Scientist: What is the target, and where is its site?

Colleague: It is an NlpC/P60 domain-containing protein from Alphaproteobacteria. The site combines short helices, a strand and loops, and is rich in arginine.

Scientist: The target sequence is MTGRCCLSEEDCMSSINTHVLTLAEGWIGTPYRHQASTKGVGCDCLGLVRGIWRELYGQEPEVTPAYAPDWAERSGEDRLIEAAGRHFTLIDSLGEALPGDLLVFRFRAHYAAKHLGLLAADQHFIHAYEQAAVVRSALVPAWQRRVAGVYRFPEK

The starting antibody Fv, numbered sequentially along each chain, is VH: QVQLVQSGAEVKKPGSSVKVSCKASGYTFTNDYANWVRQAPGQGLEWMGWITPDSGITYYNPKFKGRVTITADKSTSTAYMELSSLRSEDTAVYYCARGDTDRFSDYWGQGTTVTVSS VL: DIVMTQSPDSLAVSLGERATINCRSSQSLLQDNGINALEWYQQKPGQPPKLLIYKASNRASGVPDRFSGSGSGTDFTLTISSLQAEDVAVYYCFHDKSSPTTFGGGTKVEIK

The predicted pose of the binder on its target:
């Protein structure tokens, strides 16, 4: 009875992305705190994604070392892009992104990516904003052009 | 000395495809993004899509989604726009243009005239 | 989609006089950071467009002082303070507030 609904490709894709988005919405209002990852208490942009991952899969994808605010930029390598490639499925075009997909941003074209967010409905995204909290922001063209990668959470 | 040099004019039959090239020089190609904008004879400007050459991420005007493909070759600093299933209303001048964080398109190619006729 | 409406469709202005071109957007172009996502382009016959104004009021490099942009939200103006012969062109407003980004229909400026 239930196997056909659970086995359809649309249901499986809809389930993981819908689940991610529901979890991300639950983090809205969490205060910004460097290196934190505790819903309602504090997180940074990476901590938001780590928290969602824990809620989905029961454990974090990698051990996260203590880091300075500029850690992603020090090596000249794209550490966020590299980590996303290890754990997520790459999506080739922003136009093919779905709510619940991970957005990786680069603020300076020559430099490593240093911000993360989750795509939401109505061209918005959910992210930990440093001077505030986890918020929903409009994904305006200025943000869109800073997207350095689009990734999908893996099926369970 | 920023320059965007486009491929030459093309005459095409309905139902075929066209691929226009845009060679960039005078700046680091992967630092900025490239737009494609067209202009039908006697008409205004119409945005088709953009690409960030560093990441390969694209975004298309829904009007052209399914018919337009924008690509970039970092090794030659060249962007490409391919439009398929051509119709007579696709007759236009096609422009590539460079944008950055502040400006949508501050340098433009010379334009490529594509004529679609039977 | 944000609709960009220019007025007038064309205007004729005597050399040395002021030309004023209006652009209205169907939605506010003011971004969360306080910047209006509005640009002005000039296109002369047989030439590609040229950026004149970005962020509603900033002149692009090499653009003469007689060009100025003003306005905020949904109503914007391009002013040419003293029209010169080389200013005969079509002028387009453009928004970068949301996707798809769109141009206005254009305003043709001629010498009276």
């Amino acid at each position: 009875m239930t196997g056909r609904c659970c086995l359809s490709e649309e249901d499986c894709m809809s389930s993981i992305n819908t689940h991610v988005l529901t979890l991300a919405e639950g983090w809205i209002g969490t205060p910004y705190r460097h290196q934190a990852s505790t819903k309602g208490v504090g997180c940074d942009c990476l901590g938001l994604v780590r928290g969602i991952w824990r809620e989905l899969y029961g454990q974090e994808p990698e051990v996260t070392p203590a880091y300075a605010p500029d850690w992603a930029e020090r090596s000249g390598e794209d550490r966020l892009i590299e980590a996303a490639g290890r754990h997520f499925t790459l999506i080739d075009s922003l136009g093919e992104a779905l709510p619940g997909d991970l957005l990786v941003f680069r603020f300076r074209a020559h430099y490593a990516a240093k911000h993360l967010g989750l795509l939401a409905a109505d061209q918005h995204f959910i992210h930990a904003y440093e001077q505030a909290a986890v918020v929903r922001s409009a994904l305006v063209p200025a943000w869109q052009r800073r997207v350095a990668g689009v990734y999908r959470f893996p099926e369970k | 000395q920023v320059q965007l040099v486009q491929s030459g004019a093309e005459v095409k039959k309905p139902g075929s495809s066209v691929k226009v090239s845009c060679k960039a020089s005078g700046y680091t190609f992967t630092n900025d993004y490239a737009n494609w904008v067209r202009q039908a004879p006697g008409q205004g400007l119409e945005w088709m899509g953009w690409i960030t050459p560093d990441s390969g991420i694209t975004y298309y005007n829904p009007k052209f989604k399914g018919r337009v493909t924008i690509t970039a070759d970092k090794s030659t600093s060249t962007a490409y726009m391919e439009l398929s299933s051509l119709r007579s209303e696709d007759t236009a001048v096609y422009y590539c243009a460079r944008g950055d964080t502040d400006r949508f398109s501050d340098y433009w190619g010379q334009g490529t005239t594509v004529t679609v006729s039977s | 989609d944000i609709v960009m409406t220019q007025s007038p469709d064309s205007l004729a202005v005597s050399l040395g006089e002021r030309a004023t071109i209006n652009c209205r957007s169907s939605q506010s172009l003011l971004q969360d950071n306080g910047i209006n996502a509005l640009e002005w382009y000039q296109q002369k016959p047989g030439q590609p467009p040229k950026l004149l104004i970005y962020k509603a009021s900033n002149r692009a490099s090499g653009v003469p002082d007689r060009f100025s942009g003003s306005g905020s939200g949904t109503d914007f103006t391009l002013t040419i303070s003293s029209l010169q012969a080389e200013d005969v062109a079509v002028y387009y407003c453009f928004h970068d507030k949301s996707s798809p980004t769109t141009f206005g229909g254009g305003t043709k400026v001629e010498i009276k």

What holds them together?

Colleague: Target Arg145 meets heavy-chain Tyr33 and Trp50 and forms a salt bridge with light-chain Asp96, while heavy-chain Asp54 pairs with target Arg106. All structures and binding effects here are a model's plausible guesses, not measurements.

Scientist: Take heavy-chain T52N/F104W. Thr52 in CDR-H2 grazes target Arg145 and Val147, and Phe104 in CDR-H3 grazes Arg145. Is this affinity-enhancing, affinity-reducing or affinity-neutral?

Colleague: Affinity-enhancing, as predicted, so it becomes the best design so far. Asn52 hydrogen-bonds to the target Arg145 backbone, which its longer amide may reach more easily. Trp104 stays marginal. Heavy-chain Trp50 gains contact with target Leu94, and heavy-chain Thr101 bonds to target Arg146.

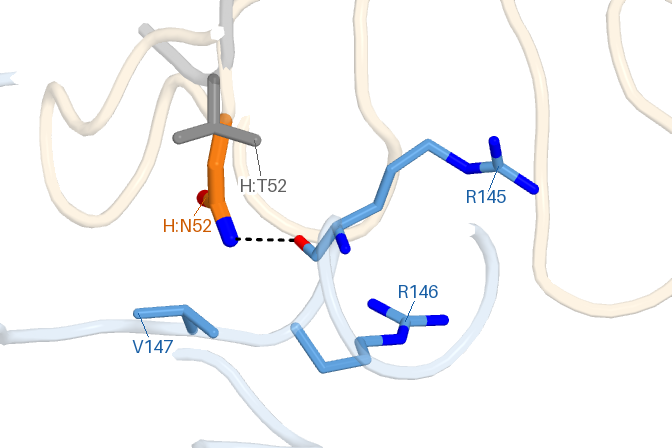
Heavy-chain T52N beside target Arg145, Arg146 and Val147, with the old side chain gray, the new one orange and target residues blue. Dashes in these pictures mark polar contacts in a single prediction; a bond that most other predictions lack is treated as absent in the text.

Scientist: Next is heavy-chain D32Y/Y33R/W104F. In CDR-H1, Asp32 has no steady contact and Tyr33 bonds to target Arg145, which Trp104 skims. Does this bind about as well as the best design so far?

Colleague: No, it is predicted to bind better and carries forward. Arg33 bonds to the target Arg145 backbone, as do the backbones of heavy-chain Asp100 and Thr101 to that residue. Heavy-chain Asn52 switches to the target Val147 backbone, and Thr101 loses its Arg146 bond. Tyr32 and Phe104 contribute little contact. The backbone bonding may explain the gain.

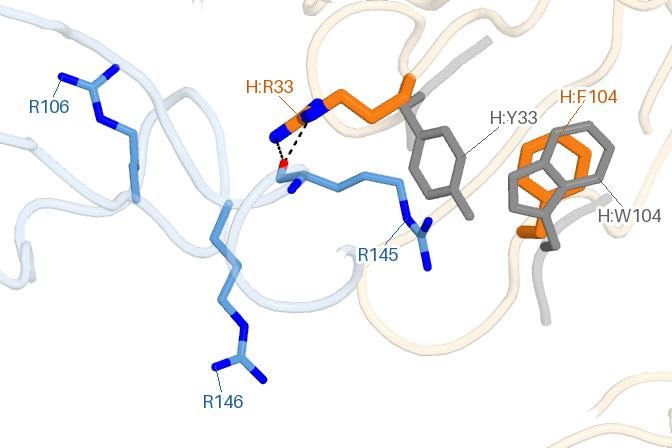
Heavy-chain Y33R/W104F near target Arg106, Arg145 and Arg146.

Scientist: True or false: heavy-chain G56N/I57Y/D100E strengthens binding. Gly56 brushes target Asp92, Ile57 rests on Asp92 and Gly149, and Asp100's backbone bonds to Arg145.

Colleague: False; predicted binding is far weaker. Tyr57 bonds to the target Ile91 and Val150 backbones, Glu100 pairs with target Arg108, and Asn56 has no steady partner. But heavy-chain Thr58 loses its bonds to target Asp92 and Ser93, perhaps displaced by the bulkier neighbors.

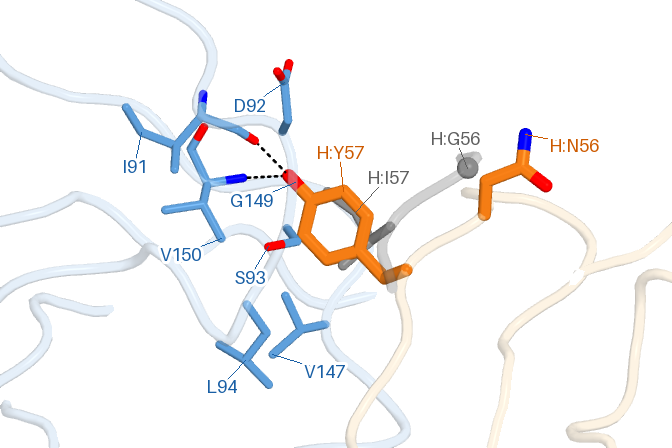
Heavy-chain G56N/I57Y near target Ile91, Asp92, Ser93 and Val150.

Scientist: How would you categorise heavy-chain N31V/D54W/G56A? Asn31 bonds to the target Ala109 backbone, Asp54 meets Arg106 and Ala109, and Gly56 brushes Asp92.

Colleague: Strongly affinity-reducing in the prediction, with no reliable placement of the antibody. Two polar side chains turn hydrophobic and the loop loses a flexible glycine; any of these could matter.

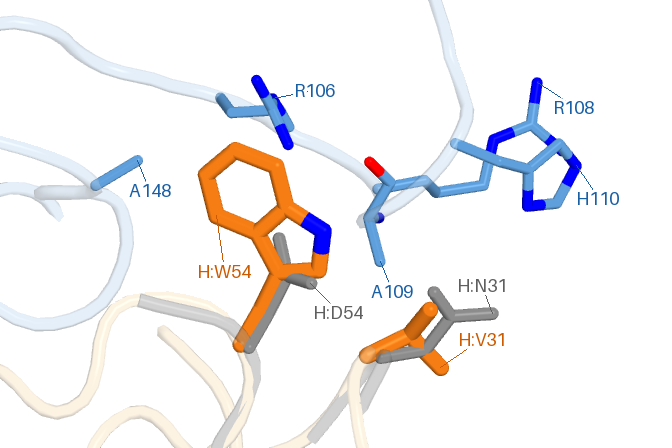
Heavy-chain N31V/D54W, overlaid on the earlier pose, near target Arg106, Arg108 and Ala109.

Scientist: In heavy-chain W50S/N52M, Trp50 starts out against target Leu94, Gln144 and Arg145, and Asn52 bonds to the Val147 backbone. Is binding about equal?

Colleague: No, it is predicted to be far worse, and the binding mode is uncertain. Serine probably cannot fill the indole's space, and methionine lacks the bonding amide.

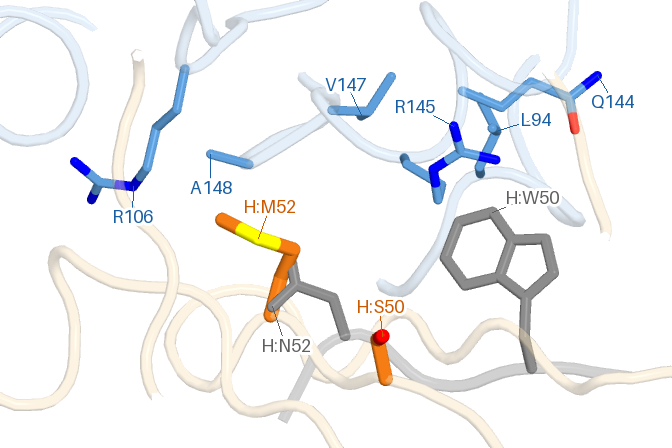
Heavy-chain W50S/N52M near target Leu94, Gln144, Arg145 and Val147.

Scientist: Does heavy-chain T101R/F104Y strengthen binding? Thr101 touches target Arg146 and bonds through its backbone to Arg145, which Phe104 grazes.

Colleague: No, computed binding is much weaker, with no dependable docking. Arg101 would bring bulk and positive charge beside the target's arginines, a plausible cause, though Tyr104 may contribute.

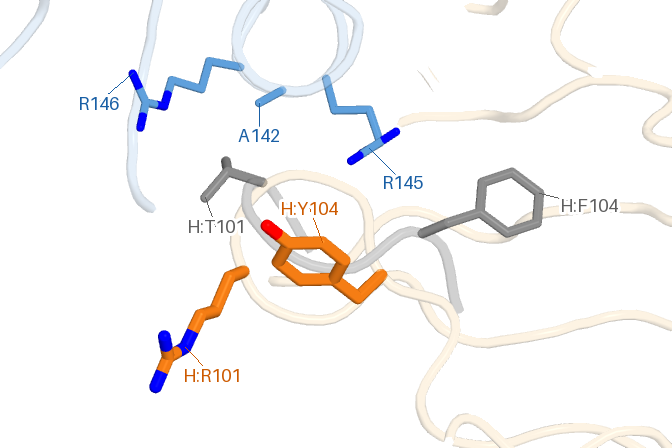
Heavy-chain T101R/F104Y, overlaid on the earlier pose, near target Ala142, Arg145 and Arg146.

Scientist: Categorise heavy-chain T58D with light-chain Q31F/D96N. Thr58 bonds to target Asp92, Ser93 and Leu94, Gln31 in CDR-L1 skims Val140, and Asp96 in CDR-L3 pairs with Arg145.

Colleague: Predicted to be sharply affinity-reducing, and the arrangement is unresolved. Asn96 cannot form a salt bridge, and Asp58 might be repelled by target Asp92.

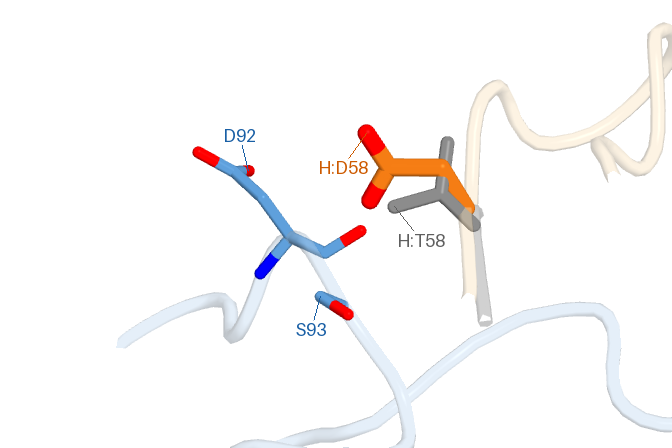
Heavy-chain T58D, overlaid on the earlier pose, beside target Asp92 and Ser93.

Scientist: Suppose heavy-chain T30N/N52Y with light-chain K97R binds about equally. Thr30 grazes target Ala109, Asn52 bonds to the Val147 backbone, and Lys97 skims Val140 and Pro141. True?

Colleague: False; it is expected to bind far worse. Tyr52 trades that bond for one to target Arg106 and takes over contact with Ala148 from heavy-chain Ser55. Asn30 loses touch and Arg97 remains peripheral. The ring may be too large for this backbone-facing position.

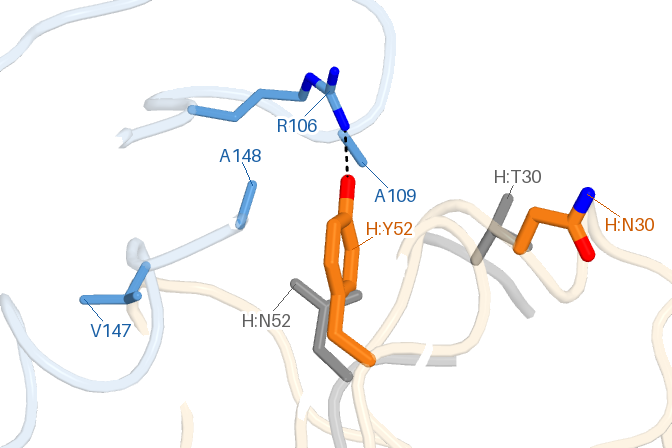
Heavy-chain T30N/N52Y near target Arg106, Ala109, Val147 and Ala148.

Scientist: Is heavy-chain D54A/G56L with light-chain D96E a stronger binder? Asp54 pairs with target Arg106, Gly56 brushes Asp92, and Asp96 pairs with Arg145.

Colleague: No, it is predicted to be far weaker, without a trustworthy orientation. Glu96 keeps the charge but may be too long. Losing the acid at 54 or the glycine at 56 could also be responsible.

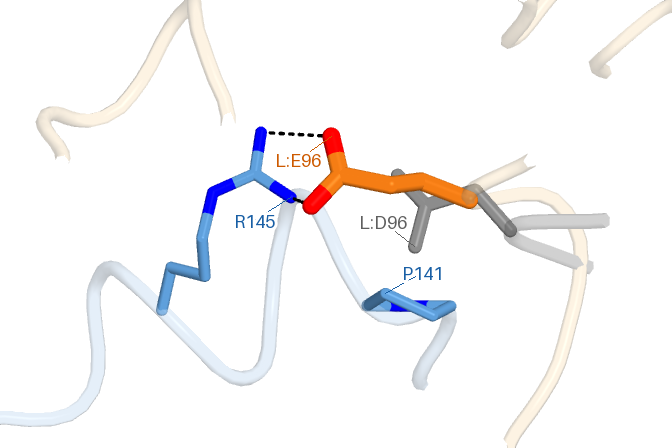
Light-chain D96E near target Pro141 and Arg145.

Scientist: Which category fits heavy-chain I57L/T58L/F104D? Ile57 touches target Asp92 and Gly149, Thr58 bonds along Asp92 to Leu94, and Phe104 grazes Arg145.

Colleague: Heavily affinity-reducing, by prediction. Leu57 meets target Ser93, Leu94 and Val147. Asp104 pairs with target Arg145, and heavy-chain Lys65 with target Glu96. However, Leu58 keeps only the backbone bonds, and heavy-chain Trp50 loses Arg145. The missing hydroxyl and that lost packing may outweigh the new salt bridges.

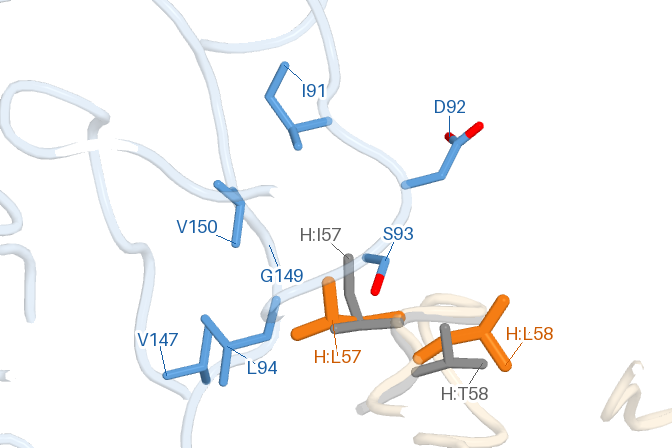
Heavy-chain I57L/T58L near target Asp92, Ser93, Leu94 and Val147.

Scientist: Does heavy-chain N52I/Y59L with light-chain S99Y leave binding about level? Asn52 bonds to target Val147, Tyr59 covers Leu94, Gly95 and Gln144, and Ser99 bonds to Gln144.

Colleague: No, modelled binding is far worse, and no convincing complex emerges. Losing an amide, a flat ring and a small hydroxyl side chain together probably disturbs both the target Val147 and Gln144 contacts.

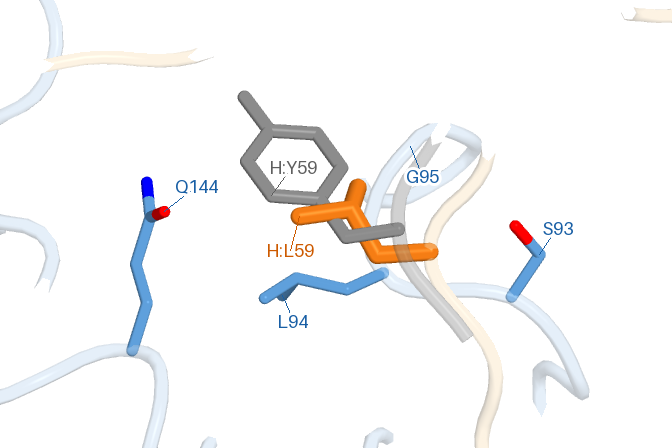
Heavy-chain Y59L near target Leu94, Gly95 and Gln144.

Scientist: True or false: heavy-chain G56M/F104K improves binding. Gly56 only brushes target Asp92, and Phe104 only brushes Arg145.

Colleague: False; predicted binding gets weaker. Met56 adds no real contact, while Lys104 sits near the like charge of target Arg145, suggesting repulsion.

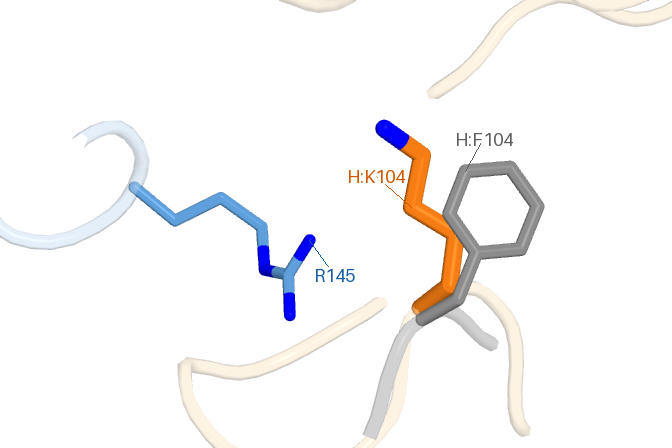
Heavy-chain F104K beside target Arg145.

Scientist: How does heavy-chain I57F/D102T with light-chain D96T classify? Ile57 touches target Asp92 and Gly149, Asp102 skims Arg145 and Arg146, and Asp96 pairs with Arg145.

Colleague: As greatly affinity-reducing in the model, which cannot place it reliably. Removing acids beside the target's arginines likely hurts, and Phe57 may crowd its neighbors.

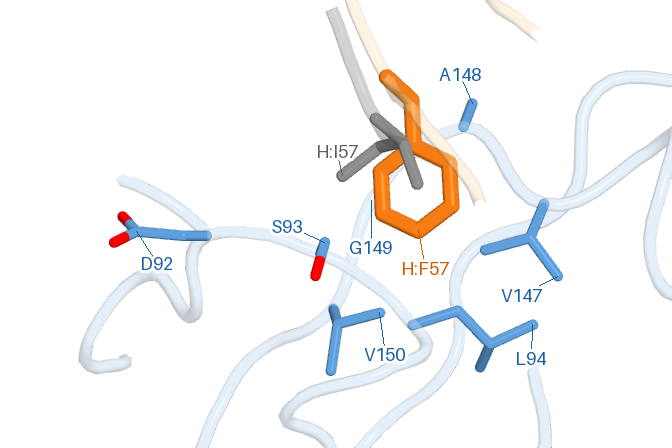
Heavy-chain I57F near target Asp92, Val147 and Gly149.

Scientist: Would heavy-chain T30E/Y59F with light-chain S99N bind about equally? Thr30 grazes target Ala109, Tyr59 covers Leu94, Gly95 and Gln144, and Ser99 bonds to Gln144.

Colleague: No, it is predicted to bind worse. Phe59 preserves the ring's contacts and Glu30 remains marginal. Asn99 merely skims target Gln123, Pro141 and Gln144, so the lost hydrogen bond is the likeliest cost.

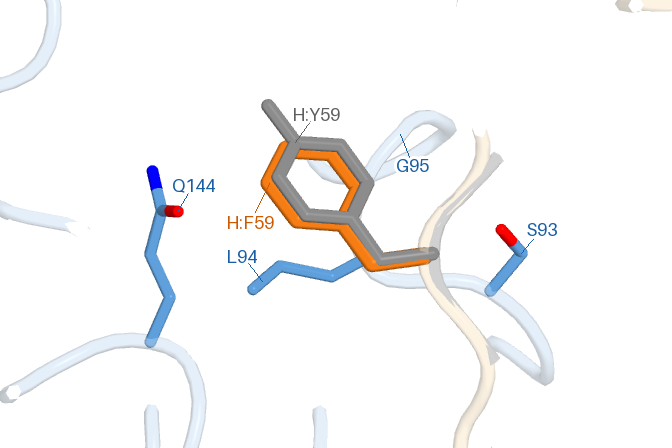
Heavy-chain Y59F near target Leu94, Gly95 and Gln144.

Scientist: Does heavy-chain Y59N with light-chain D96L/S98W tighten binding? Tyr59 covers target Leu94, Gly95 and Gln144, Asp96 pairs with Arg145, and Ser98 grazes Pro141.

Colleague: No, expected binding is far weaker, and the docking is in doubt. The design gives up a packing ring and a salt bridge, which Trp98 presumably cannot make up for.

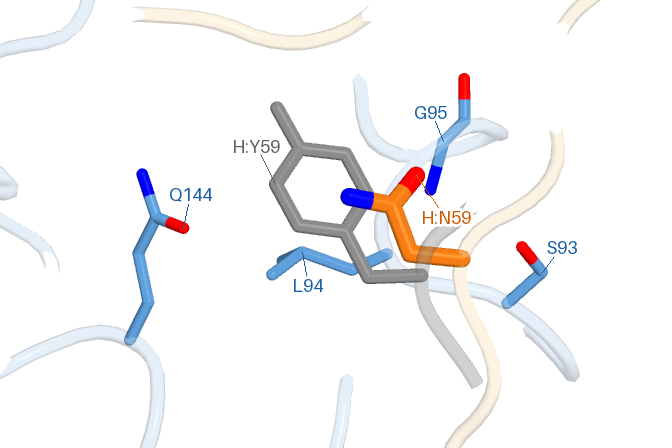
Heavy-chain Y59N near target Leu94, Gly95 and Gln144.

Scientist: Categorise heavy-chain T30F/D100R with light-chain S99T. Thr30 grazes target Ala109, Asp100's backbone bonds to Arg145, and Ser99 bonds to Gln144.

Colleague: Strongly affinity-reducing, as computed, with no settled binding mode. Reversing the charge at 100 near the target's arginines is my main suspect, though the other replacements add bulk.

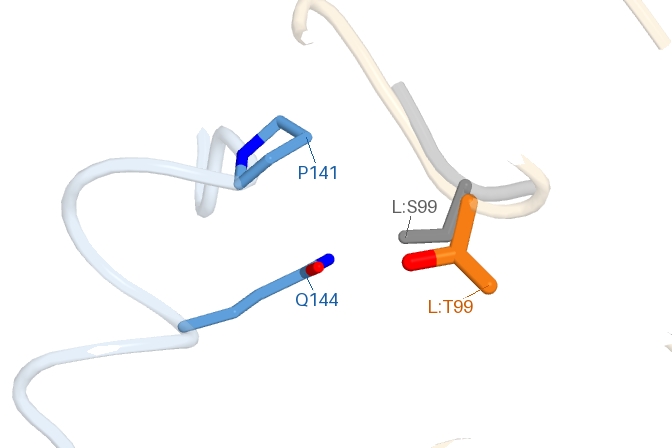
Light-chain S99T, overlaid on the earlier pose, near target Pro141 and Gln144.

Scientist: Is heavy-chain D54E/I57L/T101V about equal to the best design so far? Asp54 meets target Arg106 and Ala109, Ile57 touches Asp92 and Gly149, and Thr101 meets Arg145 and Arg146.

Colleague: No, it is predicted to bind better and is kept. Glu54 retains target Ala109 but loses the Arg106 salt bridge. Leu57 nestles against target Ser93, Val147 and Val150, and Val101 adds Phe107 while keeping Arg145 and Arg146. Heavy-chain Asn31, Tyr32 and Asp100 now engage target Arg108, with Asp100 forming a salt bridge. Better hydrophobic fit and this new cluster probably both help.

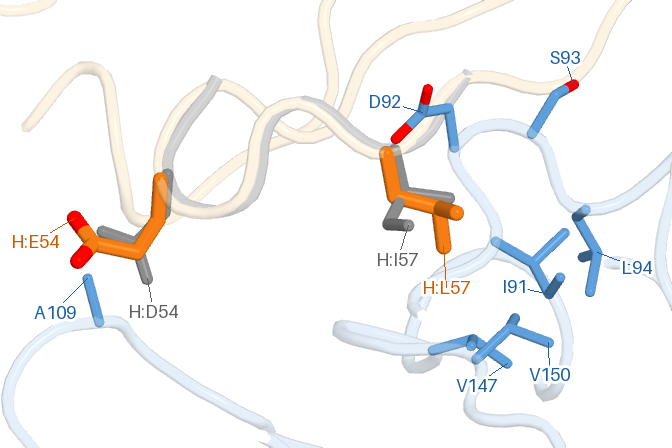
Heavy-chain D54E/I57L near target Ser93, Ala109, Val147 and Val150.

Scientist: Which design is best overall?

Colleague: That last one, carrying heavy-chain D32Y/Y33R/T52N/D54E/I57L/T101V. It has a confidently modelled interface and is predicted to bind far better than the start. Its sequence is VH: QVQLVQSGAEVKKPGSSVKVSCKASGYTFTNYRANWVRQAPGQGLEWMGWINPESGLTYYNPKFKGRVTITADKSTSTAYMELSSLRSEDTAVYYCARGDVDRFSDYWGQGTTVTVSS VL: DIVMTQSPDSLAVSLGERATINCRSSQSLLQDNGINALEWYQQKPGQPPKLLIYKASNRASGVPDRFSGSGSGTDFTLTISSLQAEDVAVYYCFHDKSSPTTFGGGTKVEIK

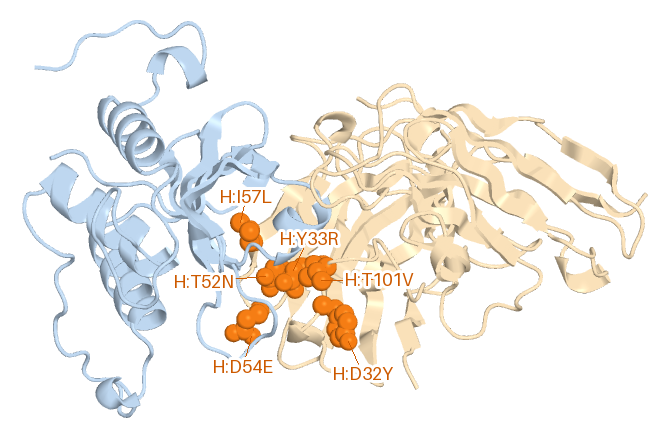
The whole final complex, with the target pale blue, the binder pale orange and side chains that differ from the start as orange spheres.

Scientist: So what does this target want from a binder?

Colleague: The predictions favor surrounding target Arg145 with heavy-chain Arg33 and Trp50, the backbones of heavy-chain 100 and 101, and a short acid at light-chain 96. They favor small polar groups for hydrogen bonds: heavy-chain Asn52 to the target Val147 backbone, heavy-chain Thr58 to target Ser93, and light-chain Ser99 to target Gln144. The heavy chain also seems best with a ring at 59, modest aliphatic side chains at 57 and 101, and aspartate at 100 for target Arg108. The salt bridge to target Arg106 appears dispensable.

On the heavy chain, the predictions argue against rings at 52 and 57, replacing Gly56, and positive charge at 100, 101 or 104, although Arg33 shows that a positive side chain can fit by bonding to backbone. New contacts seem not to pay when they disturb existing ones. Since replacements always come in groups here, each single-position preference is an inference.